Scientist: The target is a Nudix hydrolase domain-containing protein from Halobacteria.

Target sequence: MTEFESVAAKVDSHAAVGITNDDGEVLLMNDGSHGWTLIAFPVDPTEDWTAVTRQEAESLLDVTVVLERIETVRRIDFHPESDNDQRFSIYHVIFNASIEGDVVVAESETTTDEDLTLKWFDSVPDNQEDEVADDIERFLEA

Starting minibinder: MRRREREELSWEERRVLELLEEVFGERWVVVEFVFDSEDGLEIEGLIAFLDELEEQSSDEELKEFIREVKEILRGR

Predicted starting complex, target first:
């Protein structure tokens, strides 16, 4: 296993999904580790990104999810300062999506270690990294 | 594409950078390329970037995903 493969085993690319409702709110998740973010999933670059993202979102939300379009595609390259030809890359993709059905949202955290919470927000939550805040804000200016 | 400063990095990006520097024992840098449909970024430049990303990948499914993005960008 190369050093790159060792790093890749510890690092994920991600897909995120922006879902809004008729009140102009965006659906966010909180898994206890990252604060409130867009709904997001790790995706192995070898997978079918659209199929995996739809399947994971439908599983999480228990409603039909339709991926409408791609909002952003980011490629983040890491390379040695001394060598521009050696690089390690991760990808972050944001989809715009819609749902068919009602998502169950909680006023409080669920009680299990594997639980996460879902909530509609009409504004960017406090204490977010700039990048996370920017991603959320895309869906609030509709 | 732009070089990112360490202070600009997200928590995840910093973790990756630090891991790479630990494993390889030298300083690394971060460069970012972004397609952003709301900003109306220059589509031909973004397509060229995606062509390079596709060419560099050995993964056929990632290549197919990149091709789908390019089709969307072209109109498409």
């Amino acid at each position: 296993m190369t050093e790159f493969e060792s790093v890749a085993a510890k690092v994920d690319s991600h897909a995120a999904v922006g879902i809004t409702n008729d009140d102009g709110e965006v659906l966010l998740m909180n898994d206890g580790s990252h604060g409130w973010t867009l709904i997001a999933f790790p995706v192995d670059p070898t997978e079918d990104w659209t199929a995996v993202t739809r399947q994971e979102a439908e599983s999480l939300l228990d409603v039909t999810v339709v991926l409408e379009r791609i909002e952003t595609v980011r490629r983040i390259d890491f390379h040695p300062e001394s060598d521009n030809d050696q690089r390690f890359s991760i990808y972050h993709v944001i989809f715009n999506a819609s749902i068919e059905g009602d998502v169950v949202v909680a006023e409080s955290e669920t009680t299990t270690d594997e639980d996460l919470t879902l909530k509609w927000f009409d504004s960017v939550p406090d204490n977010q990294e700039d990048e996370v805040a920017d991603d959320i804000e895309r869906f609030l200016e509709a | 594409m732009r070089r990112r400063e360490r202070e600009e990095l997200s928590w995840e990006e910093r973790r990756v950078l630090e891991l790479l520097e630990e494993v390889f024992g030298e300083r690394w840098v971060v460069v970012e390329f972004v397609f952003d449909s709301e900003d109306g970024l220059e589509i031909e430049g973004l397509i060229a970037f995606l062509d390079e990303l596709e060419e560099q990948s050995s993964d056929e499914e990632l290549k197919e995903f990149i091709r789908e993005v390019k089709e969307i960008l072209r109109g498409r």

All structures and binding outcomes here are computed predictions, not measurements.

What does D36W do in the binder's strand?

Colleague: The calculation is indifferent to it. Aspartate packs on target T72 and forms a salt bridge with R138, whereas tryptophan only packs on R138. That bridge seems dispensable.

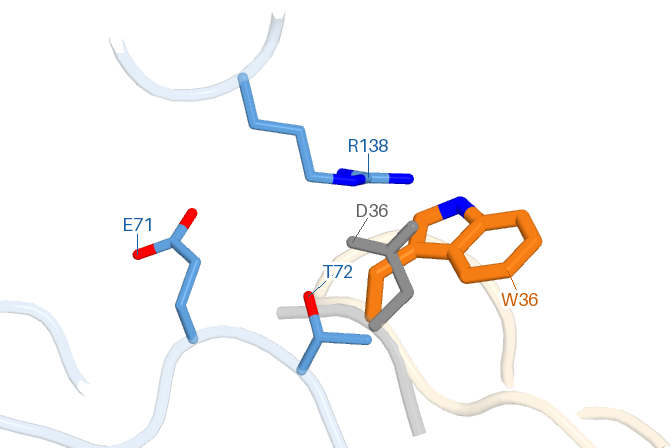
D36W near target E71, T72 and R138, with the old side chain gray, the new orange and target residues blue. Throughout, dashed lines are the polar contacts of just the one model drawn; the text goes by what most predictions agree on, which may be fewer bonds.

Scientist: What about R27L/F35A/E68K, in a loop, the strand and helix 3?

Colleague: This mutant is disfavored. In the incumbent, binder R27 has a salt bridge and backbone hydrogen bond with target E81, binder F35 pairs with target V73, and binder E68 has no stable partner. The mutant cannot be placed reliably, and no single substitution can be blamed.

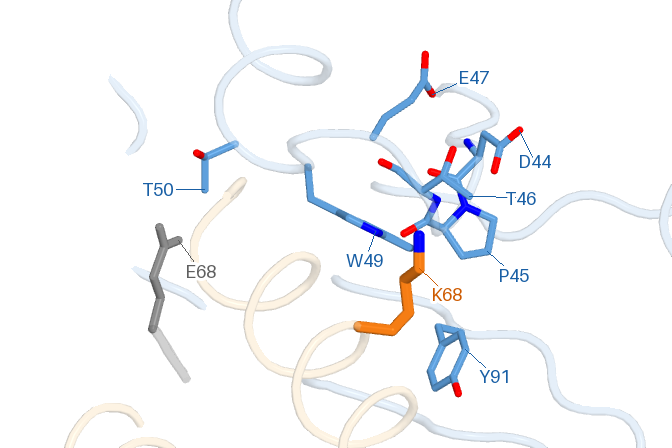
E68K laid onto the earlier pose, near target D44, P45, T46, E47, W49, T50 and Y91.

Scientist: And F65M, in helix 3?

Colleague: It comes out about even. Phenylalanine rests on target W49, while the flexible methionine lies against target L67 through I70 and F95. The binder shifts, gaining packing through its F49 but losing some helix 1 contacts, which may offset the gain.

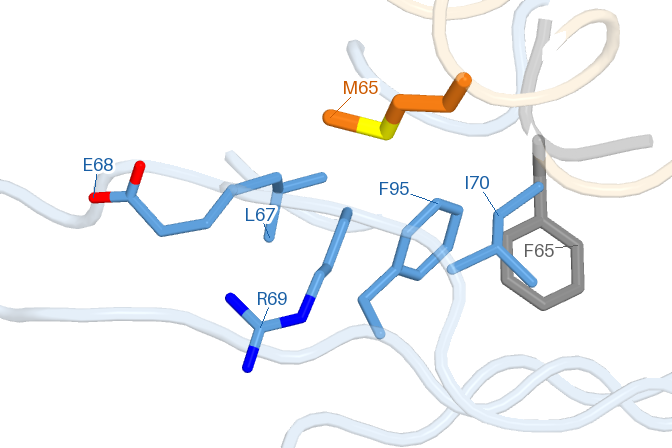
F65M with target L67, E68, R69, I70 and F95, the old binder laid onto the new pose.

Scientist: Does F49L in helix 2 matter?

Colleague: The calculation has no real preference. Neither side chain makes lasting contact with the target.

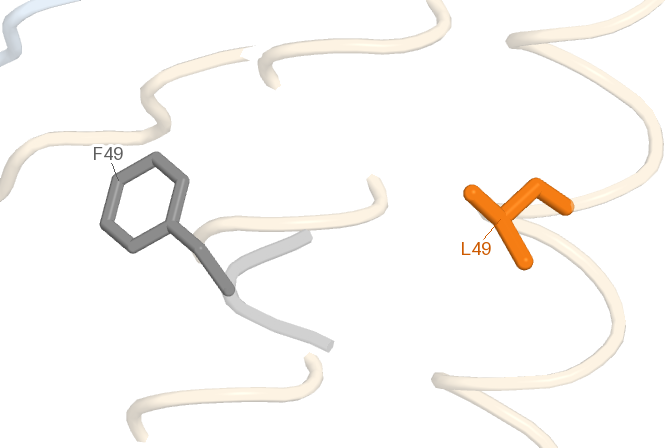
F49L, the old binder laid onto the new pose, with no target residue close enough to draw.

Scientist: How does F33A/E61Q/F65K fare, across the strand and helix 3?

Colleague: The calculation disfavors it. Binder F33 pairs with the backbone of target R75, binder E61 grazes target P45, and binder F65 packs on target W49. No dependable pose emerges afterward. Losing two aromatic rings might weaken the binder's own core, but that is conjecture.

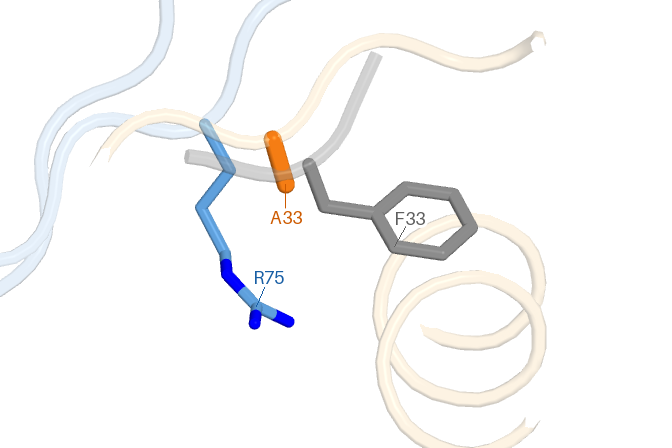
F33A beside target R75.

Scientist: What happens with V29Y, early in the strand?

Colleague: It is favored and becomes the incumbent. Tyrosine keeps valine's backbone bond to target H79 and its packing on H79 and E81, and also reaches P80. The broad ring probably covers this end of the target strand better. Binder W11, E12 and E26 gain contacts too, though binder R27 loses its salt bridge.

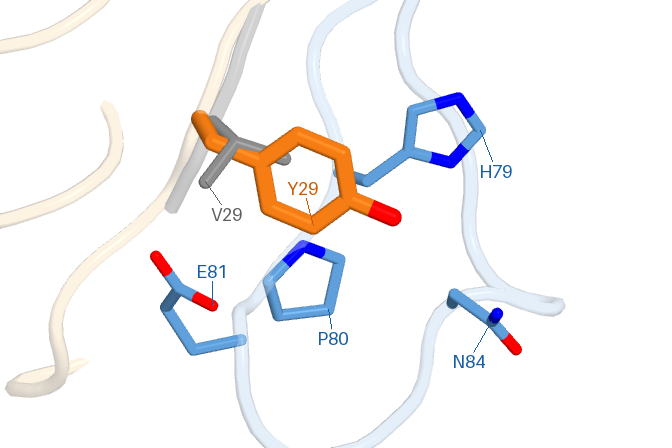
V29Y with target H79, P80, E81 and N84.

Scientist: And adding L19Q/R27I/E68D, in helix 1, a loop and helix 3?

Colleague: That combination is disfavored. Binder I27 keeps the backbone bond to target E81 and adds packing, but polar Q19 gives up leucine's packing on target V7 and K10. In this incumbent, binder E68 forms salt bridges with target R75 and R87 and hydrogen-bonds to Y91; the shorter aspartate holds none of them. Either loss could be responsible.

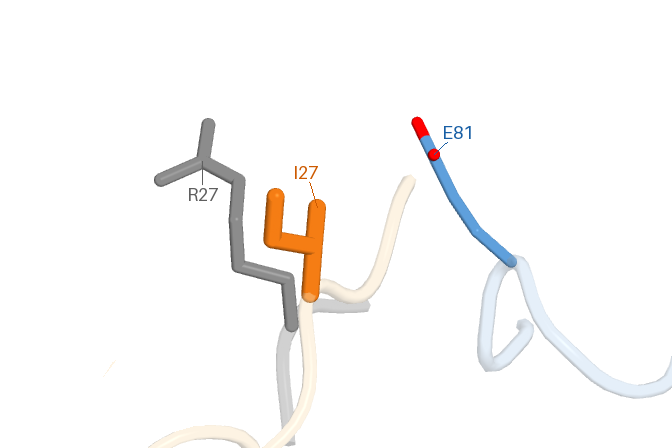
R27I beside target E81.

Scientist: What of V31T/F35L in the strand, with I43W in helix 2?

Colleague: The calculation favors the trio, and all three carry forward. Binder T31 adds a hydrogen bond to target H79, and binder L35 preserves the pairing with target V73. Where isoleucine only brushes the surface, binder W43 packs across target T50, L67 through I70, and F95, and hydrogen-bonds to the backbone there. Tryptophan offers both a wide face and a donor, though its share of the gain is not isolated.

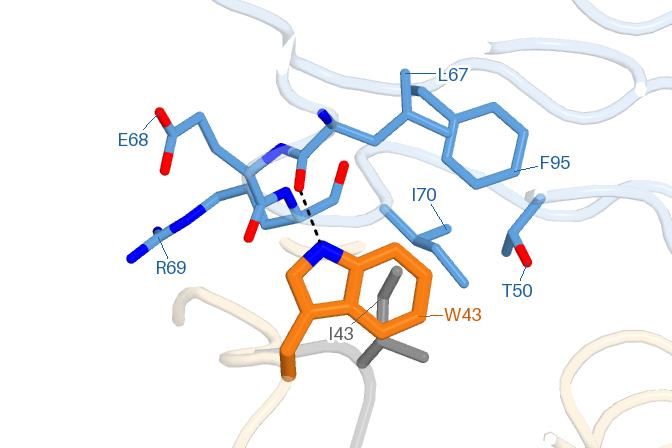
I43W with target T50, L67, E68, R69, I70 and F95.

Scientist: What about S37V/F49Y/S57I, in the strand, helix 2 and a loop?

Colleague: This mutant is strongly favored and takes over as incumbent. Binder V37 loses serine's side-chain hydrogen bond to target E71 but keeps the backbone pairing and extends its packing to I70. Binder L35 and D36 gain hydrogen bonds to target T72, and binder E64 a salt bridge to target R75. Valine suits strands and may steady this one. Positions 49 and 57 have no stable target contact before or after, but could contribute through the fold.

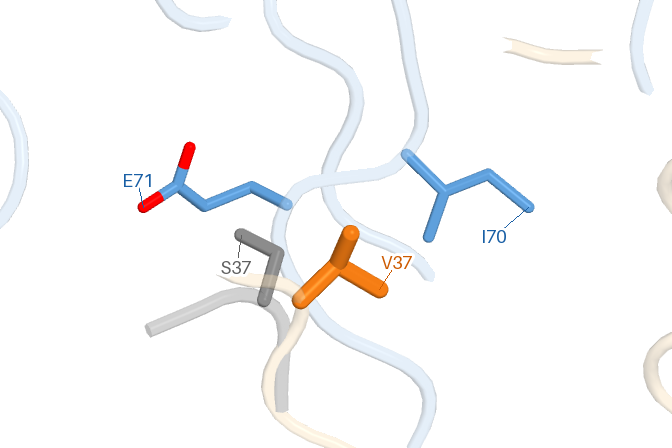
S37V with target I70 and E71.

Scientist: And T31V, restoring the original strand residue?

Colleague: The reversal is disfavored, so threonine stays. Valine retains the backbone bond to target D77 and the packing on H79, but cannot hydrogen-bond to that histidine. Since the two side chains are similar in shape, the hydroxyl probably makes the difference.

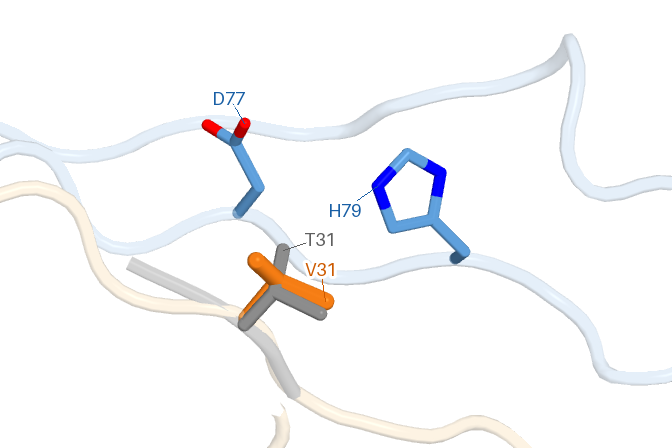
T31V with target D77 and H79.

Scientist: What does F33W do, mid-strand?

Colleague: It is heavily disfavored by the calculation. The backbone bond to target R75 survives, but phenylalanine's packing on that arginine goes, as does binder E12's hydrogen bond to target H92. These small changes hardly explain so large a drop; perhaps the bigger ring fits poorly.

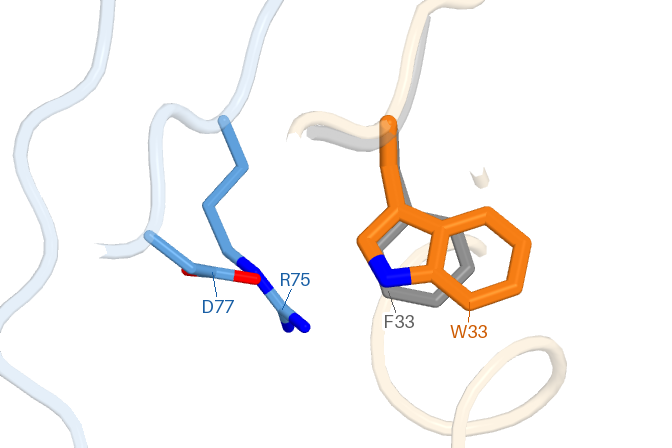
F33W with target R75 and D77.

Scientist: And F33L at the same spot?

Colleague: It is roughly level with the incumbent, which stays. Leucine also keeps the backbone bond and loses the packing on target R75, while binder E61 replaces E64 as a salt-bridge partner for that arginine. The packing therefore looks optional, making bulk the likelier trouble with tryptophan.

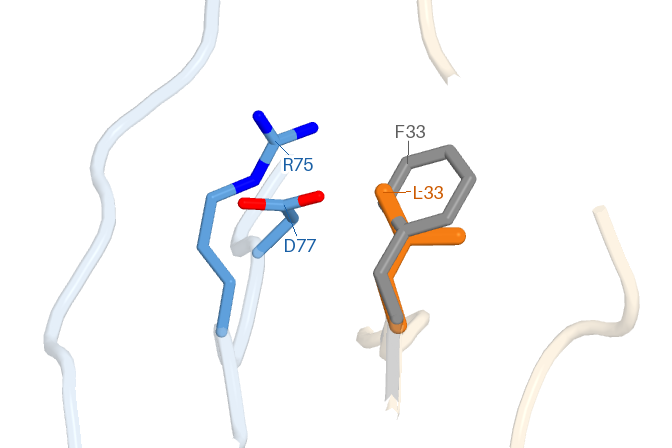
F33L with target R75 and D77.

Scientist: How about its neighbor, E32T?

Colleague: Neither favored nor disfavored. A salt bridge with target R74 gives way to packing on I76, apparently a fair exchange.

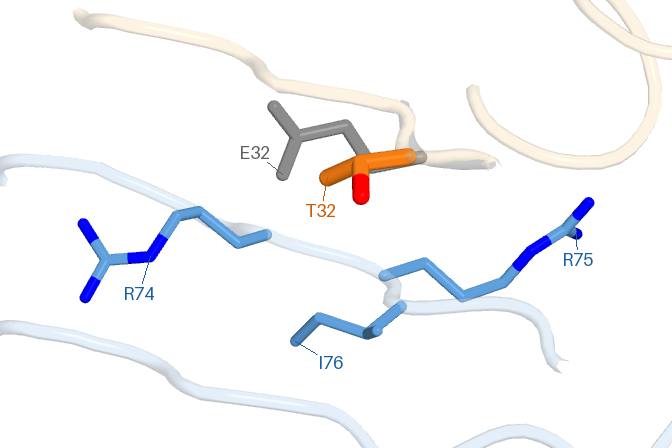
E32T with target R74, R75 and I76.

Scientist: What about F24I, in helix 1?

Colleague: The calculation sees little difference. Phenylalanine packs on target E3 and F4, while isoleucine only skims E3, so the ring seems unnecessary.

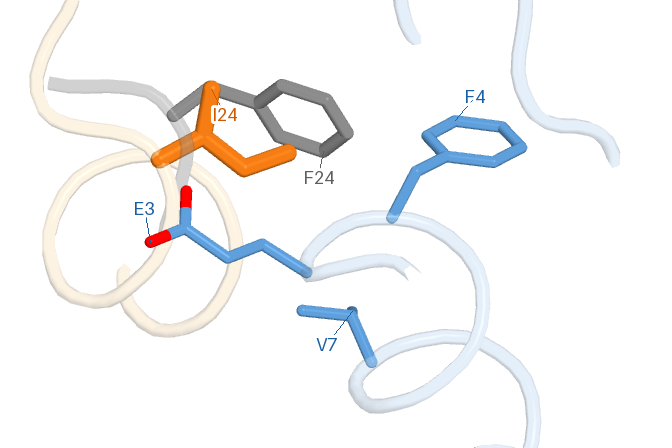
F24I with target E3, F4 and V7.

Scientist: And E64I, in helix 3?

Colleague: Another tie. Glutamate's salt bridges with target R75 and R87 dwindle to a light touch on R75. Binder E61 picks up a bridge to that arginine, possibly compensating.

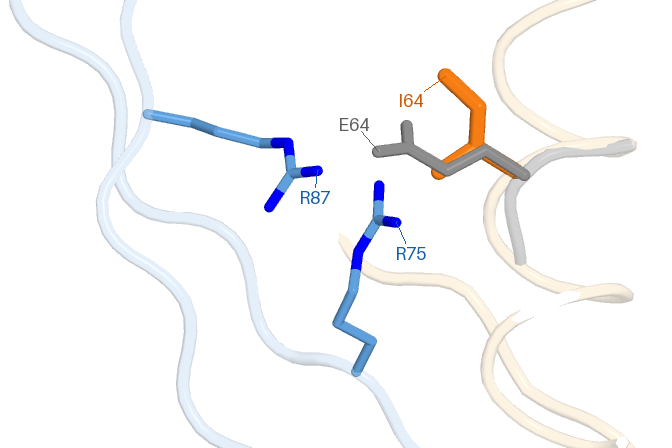
E64I with target R75 and R87.

Scientist: What about E64Q?

Colleague: Predicted binding is again about unchanged. Uncharged glutamine loses both bridges and just grazes target R75, this time with no new bridge from binder E61. The charge at position 64 appears expendable even without a substitute.

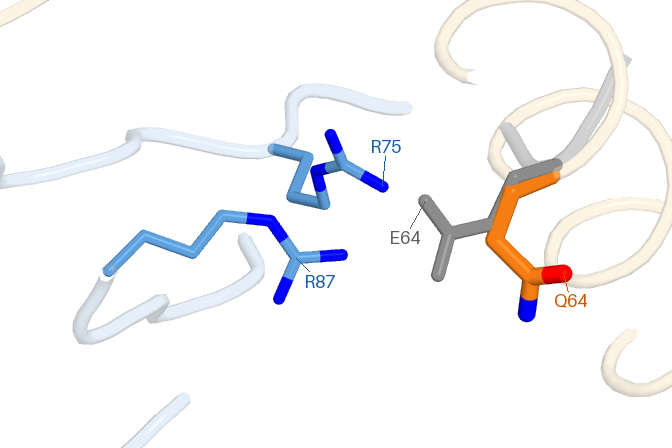
E64Q with target R75 and R87.

Scientist: Which design is best overall?

Colleague: The one carrying V29Y/V31T/F35L/S37V/I43W/F49Y/S57I. The calculation favors it strongly over the start and models its interface with confidence.

Final sequence: MRRREREELSWEERRVLELLEEVFGERWYVTEFVLDVEDGLEWEGLIAYLDELEEQISDEELKEFIREVKEILRGR

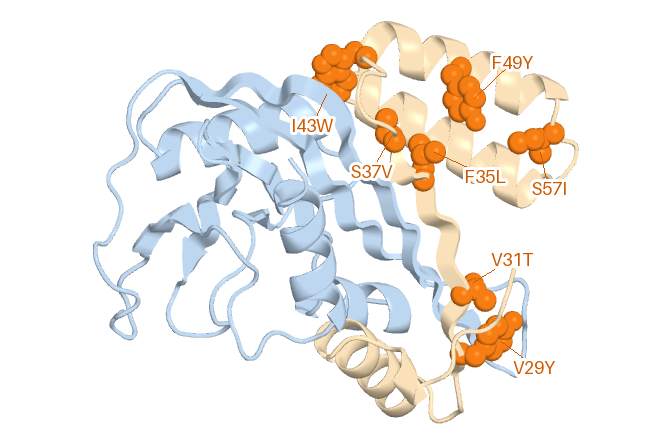
The final complex, with the target pale blue, the binder pale orange and side chains that differ from the start as orange spheres.

Scientist: So what does this target want from a binder?

Colleague: The predictions favor a binder strand, with the loop residue just before it, whose backbone pairs along target E71 to E81. The best-supported side chains are a broad aromatic at binder position 29, over target H79 and P80, and threonine at 31, bonding to H79. Valine at 37 and tryptophan at 43, around target residues 67 to 71, belong to favored combinations but lack individual tests.

In the models, the binder's hydrophobic V16, L17, L19, L20, V23 and W28 cover target F4, V7, V11, F78 and F88, while binder E68 reaches target R75, R87 and Y91. The salt bridges from binder positions 32, 36 and 64 each look replaceable.

The predictions argue against tryptophan at binder position 33, where phenylalanine or leucine serves, and against losing the hydroxyl at 31. More tentatively, since these come only from combined substitutions, they discourage alanine at 33 or 35, a polar residue at 19, and a shortened or positively charged side chain at 68.